# Reading a Nanobody Interface, One Mutation at a Time

Let's begin with an arginine. It sits on a helix of our target, a DUF982 domain-containing protein from an unclassified Rhizobium, and much of the binder crowds around it. The binder is a nanobody, numbered here simply from its first residue to its last, not by an antibody scheme.

Target sequence: MDKNYWPDPVALKLPELGIRTVENTYDAAAYLMEEWPVDHGEAYDRALRMCLLSIRGKKQPATARRAFIDAANEAHIHIKLAA

Starting nanobody: QVQLAETGGGLVQPGGARTLSCAASESISSLDAVGWYRQAPGKPRELVAEIFSDGVTLYGDSLKGRFTISRDNAANTVNLQMNNLAPEDTALYYCNAFLSEGDDEYDYWGQGTQVTVSS

Co-folded model of the target and the binder:
């Protein structure tokens, strides 16, 4: 779990899946593409772009994590961040 | 500093097809992503399709599999093939290019090309 790992995981409450903990950029991208519960907005589009660029080494995992949190907030998904 | 020029817009009958083309002033292989966005009157701009430098493609939710993005390196264009067009596809279509250099992010936008599907 090299350069895509998130030291501070993000917990989400997804409508159909319940609580999920996201610990890396690859899993975040998968949730965005496969399990997102609402229509896509601007924050979603940025999050997916940042995740894909981070997987390619063009962006830091922290950038992808922040963009993912912004997308969750846009979607009104309940999230809990590590302290 | 990257200039984008869209072509291929115009009036289309329902069920018709159209190809939009985006020409770039820089090599498209040097950009991290090139894609198409659209904006209908009174609505927010939305992603239609995006292709990354490694060939990965993304599509917006509302396309229902009718659109295909592709890259033509020889022509230095990114193309959007649109099939089975419907009135809800009427919008101004913008080419976007994205480049990331460390922490700096650059979005370049074309002027847009209008696609109008007659109702």

That arginine is target R49. In the starting design, binder Y37 and N96 hydrogen-bond to it, E50 and D107 form salt bridges with it, and F52 and F98 pack against it. Around it lie greasy target leucines, L48, L52 and L53, and more positive charge: R46, R56, K58 and K59.

Structures and outcomes alike are computed here; nothing has been measured, so treat every binding effect as a model's prediction.

Each trial changes the best design so far.

## Trial 1: N96->K

N96->K, in CDR3, is predicted to impair binding severely, so the starting design stays. N96 hydrogen-bonds to target R49. With K96, the model no longer settles on a reliable placement, so there are no new contacts to read. A likely reason is charge: lysine brings a second positive group towards an arginine.

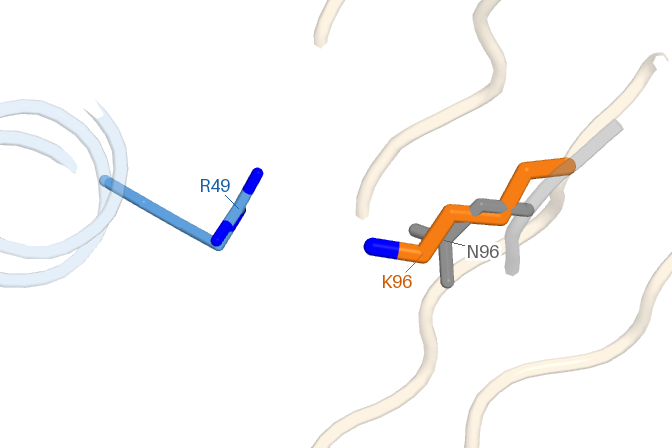
Close-up of N96->K beside target R49, with the old side chain in gray, the new one in orange and the target in blue. Only one of the repeated predictions is pictured each time, with dashes for its possible hydrogen bonds; some don't hold up in repeat predictions, and the text doesn't count them.

## Trial 2: V56->F

V56->F, in CDR2, is predicted to be neutral, and it is not carried forward. V56 only grazes target L52; F56 packs against both L52 and R56. The larger aromatic ring finds more surface, yet the prediction hardly moves. Added contact doesn't always mean added predicted affinity.

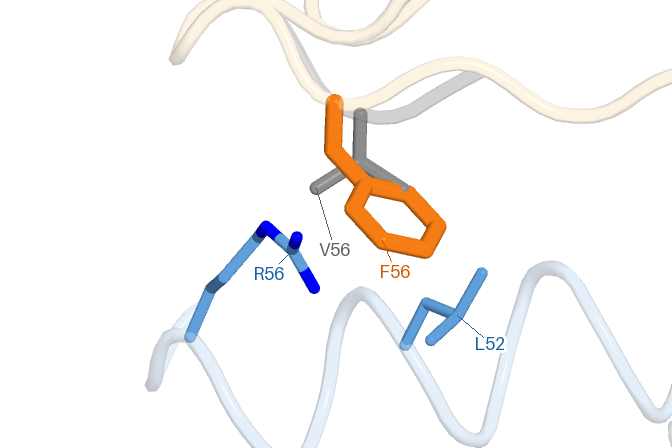
Close-up of V56->F with target L52 and R56.

## Trial 3: S53->N/S100->D

The pair S53->N in CDR2 and S100->D in CDR3 comes out far behind in the prediction, and the best design so far is unchanged. S53 hydrogen-bonds to target R56. S100 hydrogen-bonds to K59 and, through its backbone, to K58. Neither replacement is placed with confidence. An acid near two lysines sounds reasonable on charge alone, so the contacts leave this loss unexplained, and the two mutations can't be separated.

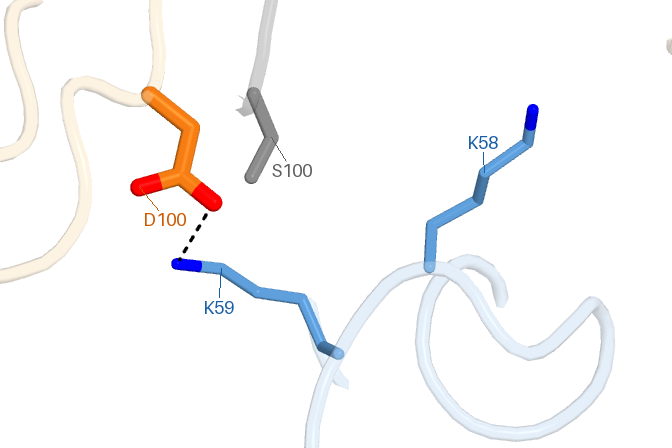
Close-up of S100->D with target K58 and K59.

## Trial 4: S100->V

S100->V is predicted to improve binding, and it becomes the best design so far. The backbone hydrogen bond to target K58 remains, while the side chain trades its hydrogen bond to K59 for packing against that lysine. Elsewhere, Y37 loses its hydrogen bond to R49. The gain may come from valine's nonpolar surface, which suits the carbon chain of a lysine better than serine does.

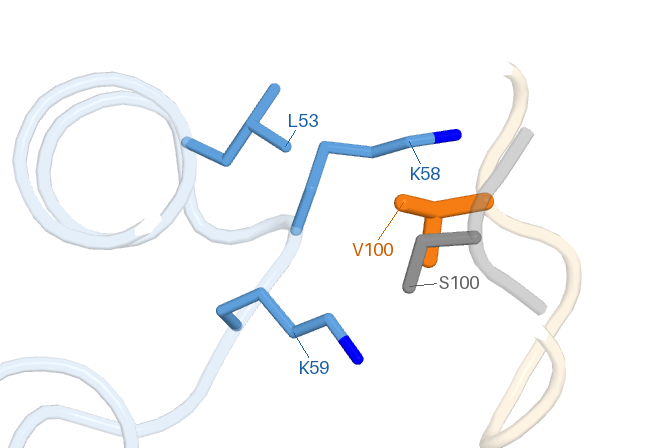
Close-up of S100->V with target L53, K58 and K59.

## Trial 5: V100->D/E101->D

V100->D with E101->D, neighbors in CDR3, is predicted to be strongly deleterious; V100 and E101 stay. V100 packs on target K59 and holds K58 through its backbone, whereas E101 has no steady target contact. Both new side chains lack a dependable placement. The change at 100 removes a nonpolar group that was in contact, but the pair doesn't tell us how the damage divides.

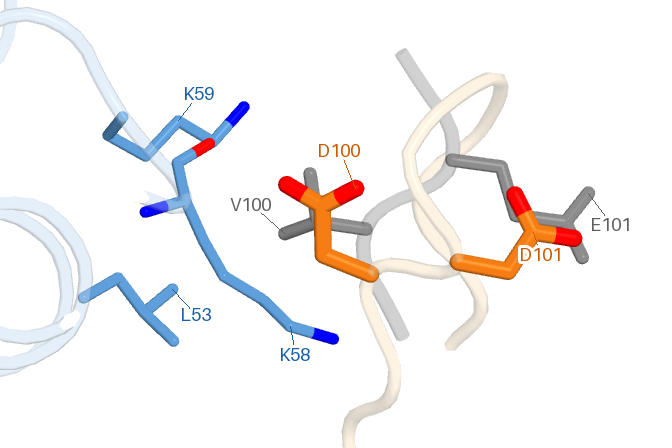
Close-up of V100->D/E101->D with target L53, K58 and K59.

## Trial 6: D54->Y/V100->E

D54->Y in CDR2, joined by V100->E in CDR3, brings a large predicted loss, and neither is kept. D54 packs on target R56 and pairs with its charge; V100 covers K59. Tyrosine can't replace the salt bridge, and glutamate gives up valine's nonpolar character. Either could contribute, but the model places neither new side chain reliably, so the blame stays shared.

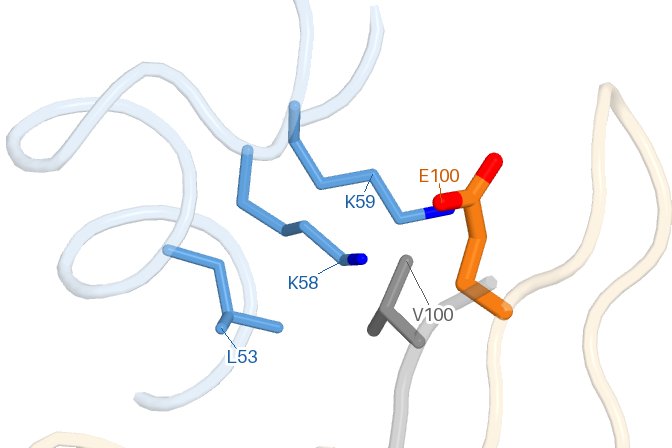
Close-up of V100->E with target L53, K58 and K59.

## Trial 7: V56->M/N96->D

V56->M with N96->D is predicted to be very harmful, and the best design so far stands. M56 packs on target L52, just as V56 does. D96 exchanges the hydrogen bond to R49 for a salt bridge, and E105 gains packing on M50. On paper that looks attractive. One unfavorable sign is binder D61 now lying close to target D39, two like charges, but that hardly accounts for so large a drop. The contacts don't explain it.

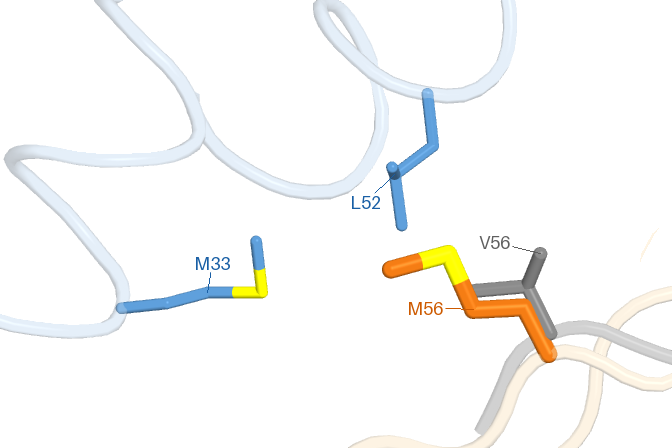
Close-up of V56->M with target M33 and L52.

## Trial 8: V56->F/L58->V

V56->F and L58->V, both in CDR2, together come out ahead in the prediction and are carried forward. F56 packs on target M33 as well as L52. V58, smaller than leucine, keeps L48 but gives up L52. Y37 regains its hydrogen bond to R49, while S53 loses its bond to R56 and E105 its packing on K59. With contacts both won and lost, the list doesn't show which mutation helps.

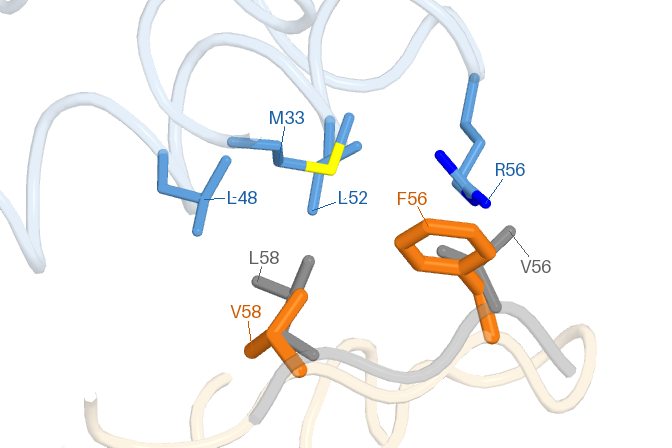
Close-up of V56->F/L58->V with target M33, L48, L52 and R56.

## Trial 9: D54->E

D54->E is predicted to be harmless but no better, so D54 remains. Both acids pack on target R56 and form a salt bridge with it. Glutamate is one carbon longer with the same charge, which probably explains why so little changes. E105 also regains packing on K59, without a visible benefit in the prediction.

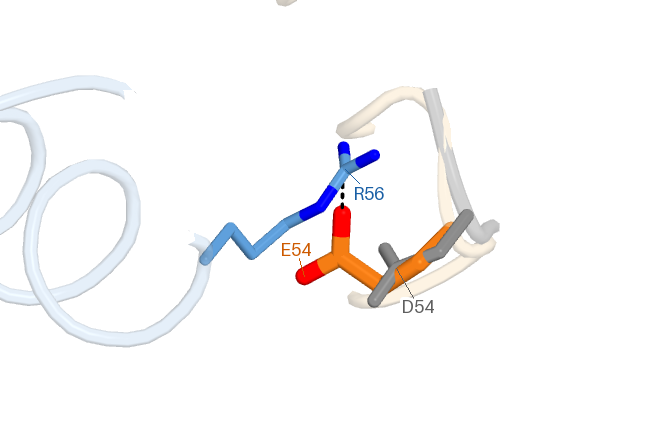
Close-up of D54->E with target R56.

## Trial 10: E50->Y/V100->Y

E50->Y in CDR2 and V100->Y in CDR3 are together predicted to impair binding, and both are dropped. The binder shifts on the target. Y50 has a hydrogen bond to R49 where E50 had a salt bridge. Y100 reaches R49, M50 and L53, but F52 loses its packing on R49 and L53, and Y37 its bond to R49. Losing the negative charge at 50 may hurt, though the shift and the second mutation prevent a firm assignment.

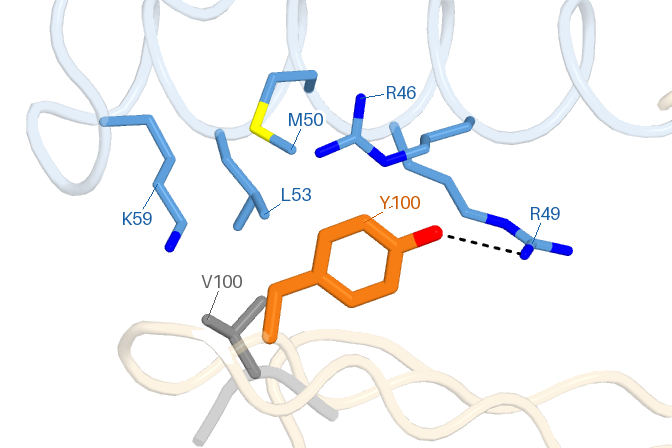
Close-up of V100->Y, with the old binder laid onto the new pose, near target R46, R49, M50, L53 and K59.

## Trial 11: V100->D

V100->D, now by itself, is predicted to be strongly deleterious, and V100 stays. D100 packs on target K58 and K59, adds a salt bridge with K59, and has a backbone hydrogen bond to K58. Meanwhile, F56 loses M33 and D61 loses its packing on H40. The local contacts look richer, so they don't explain the fall. The salt bridge plainly isn't enough to make aspartate welcome here.

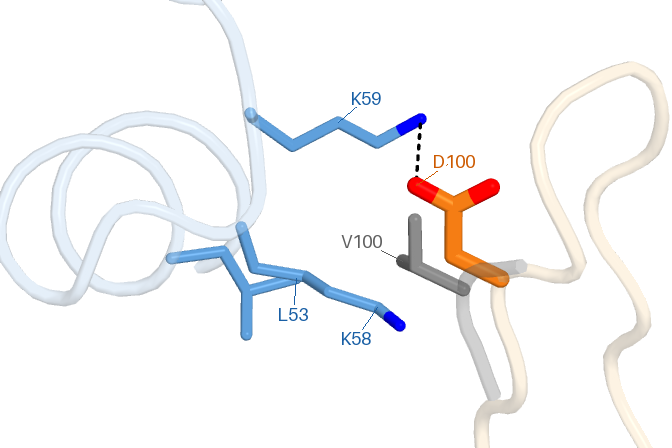
Close-up of V100->D with target L53, K58 and K59.

## Trial 12: L99->K

L99->K, next door in CDR3, makes almost no difference in the prediction, and L99 is retained. Neither leucine nor lysine has a steady contact with the target. That absence probably explains the indifference, even to a new positive charge.

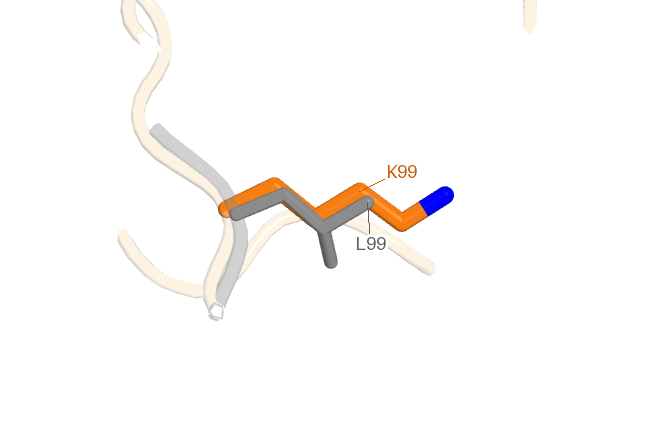
Close-up of L99->K, with no target residue near enough to be drawn.

## Trial 13: F56->V

F56->V is predicted to be neutral, and F56 stays. V56 keeps target L52 but lets go of M33; D32 gains packing on L53, E50 on R49 and E105 on K59. This helps us reread an earlier result. Restoring valine leaves L58->V in place and costs almost nothing, so L58->V probably supplies most of the predicted gain from that pair.

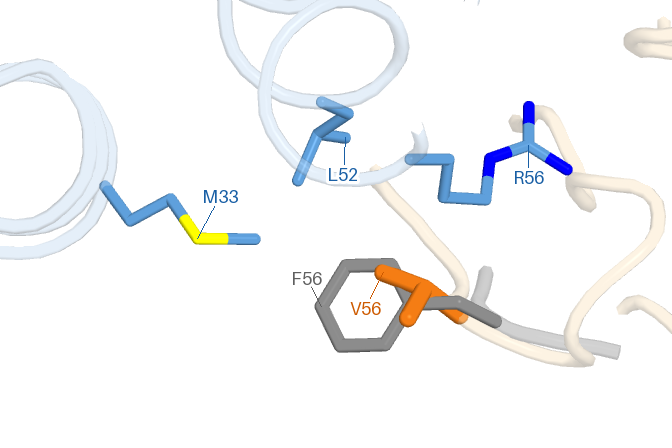
Close-up of F56->V with target M33, L52 and R56.

## Trial 14: F56->Q/V58->A

F56->Q with V58->A also lands level with the best design so far in the prediction, and is not adopted. Q56 still packs on target L52 but loses M33, while A58 scarcely reaches L48. Y37 loses its bond to R49, as S53 regains one to R56. These gains and losses may offset one another; the pair can't show what each does alone.

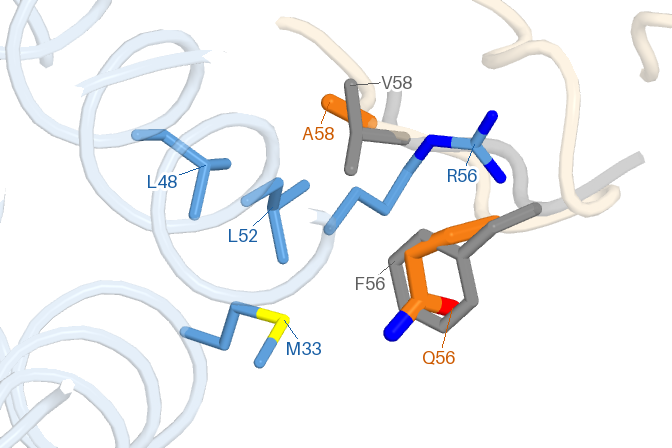
Close-up of F56->Q/V58->A with target M33, L48, L52 and R56.

## Trial 15: F98->L

F98->L, in CDR3, is a predicted loss, and F98 is kept. The phenylalanine packs on target R49, M50 and L53; leucine holds R49 and L53 but drops M50. E105 picks up packing on M50 and K59, without rescuing the prediction. Leucine is nonpolar too, so the missing aromatic ring is the likelier reason.

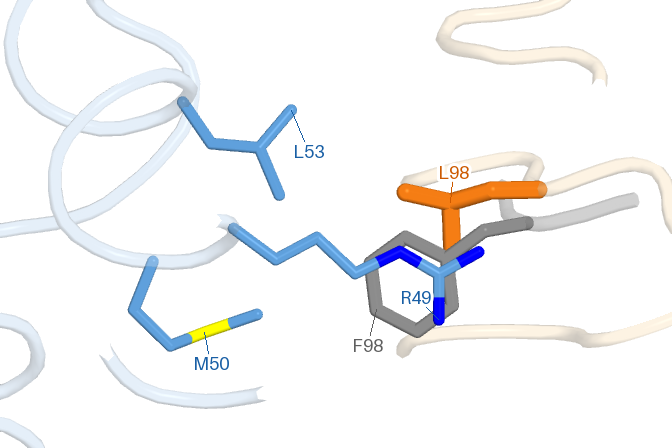
Close-up of F98->L with target R49, M50 and L53.

## Trial 16: D54->G/T57->A

D54->G and T57->A, both in CDR2, are together predicted to be neutral, and neither is carried forward. G54 has no side chain to pair with target R56 and merely brushes it. Position 57 has no steady contact before or after. The D54 salt bridge therefore seems to add little, perhaps because other contacts compensate.

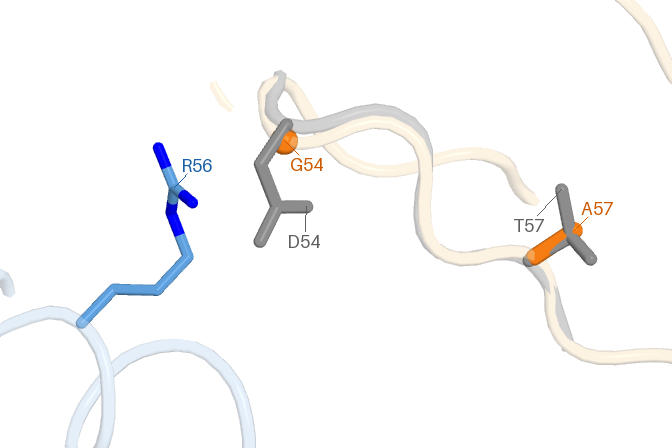
Close-up of D54->G/T57->A with target R56.

## Trial 17: A33->V

A33->V, in CDR1, is predicted to be beneficial and becomes the best design so far. A33 has no steady target contact; V33 packs on R49 and L53. E105 regains packing on K59, though F56 loses M33 and D107 its salt bridge with R49. The extra nonpolar surface beside L53 is a plausible source of the gain.

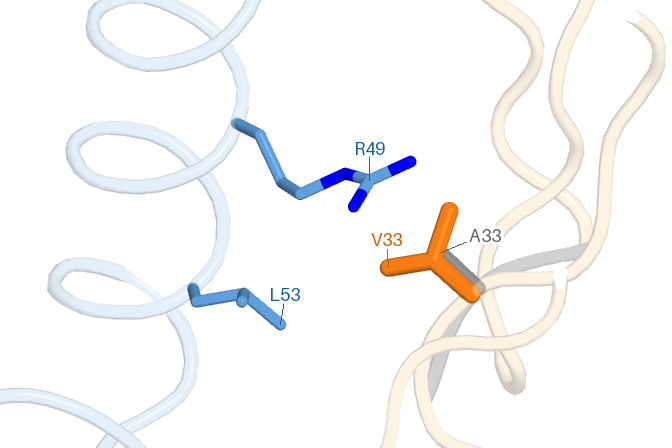
Close-up of A33->V with target R49 and L53.

## Trial 18: E105->A

E105->A, in CDR3, is predicted to impair binding badly, and E105 stays. The glutamate forms salt bridges with target R46 and K59 and packs on K59. Alanine can make neither charge pairing, and the model finds no trustworthy placement for it. Losing the one acid that serves two positive residues is the likely cause.

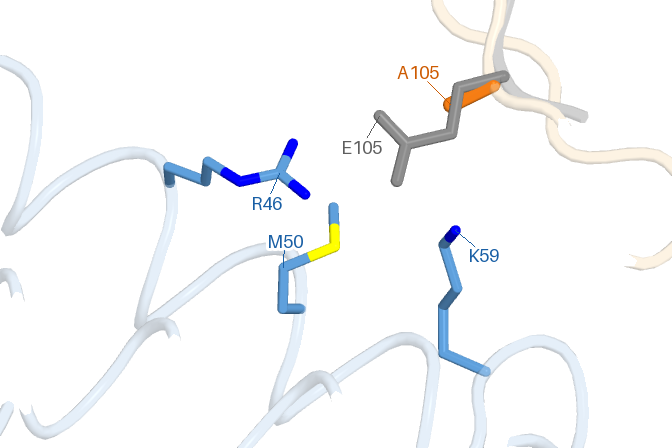
Close-up of E105->A, laid onto the earlier design's pose, near target R46, M50 and K59.

## What this target wants from a binder

The overall best design carries A33->V, V56->F, L58->V and S100->V, and is predicted to bind far better than the start.

Final nanobody: QVQLAETGGGLVQPGGARTLSCAASESISSLDVVGWYRQAPGKPRELVAEIFSDGFTVYGDSLKGRFTISRDNAANTVNLQMNNLAPEDTALYYCNAFLVEGDDEYDYWGQGTQVTVSS

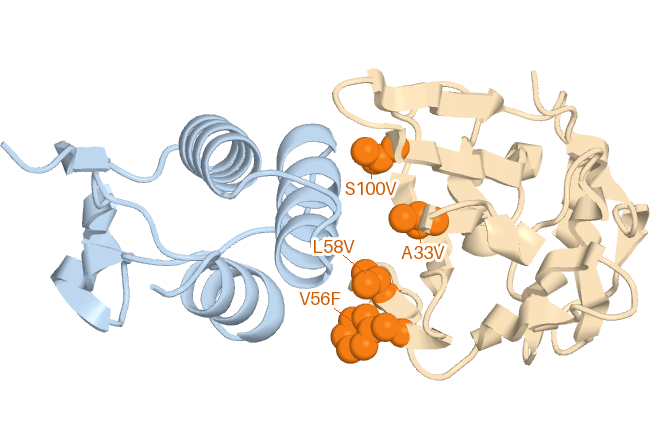
The whole final complex, with the target in pale blue, the binder in pale orange and the side chains that differ from the start as orange spheres.

The predictions favor an acid at 105, facing target R46 and K59, and an aromatic at 98, over R49, M50 and L53. They favor valine at 33, against R49 and L53, and valine at 100, beside K58 and K59. Valine at 58, near L48, also looks good, though that rests on comparing trials.

Keep N96, the neutral partner of R49: lysine there is predicted to be very harmful, and aspartate fared badly alongside another mutation. Avoid aspartate at 100 despite the nearby lysines; glutamate and tyrosine there failed only in pairs, so their verdict is less certain. E50 pairs with R49, but was never tested alone.

Positions 54, 56 and 99 look more forgiving. The wider lesson is that a positive patch doesn't welcome acids everywhere: the predictions favor charge at particular positions, with nonpolar side chains between them.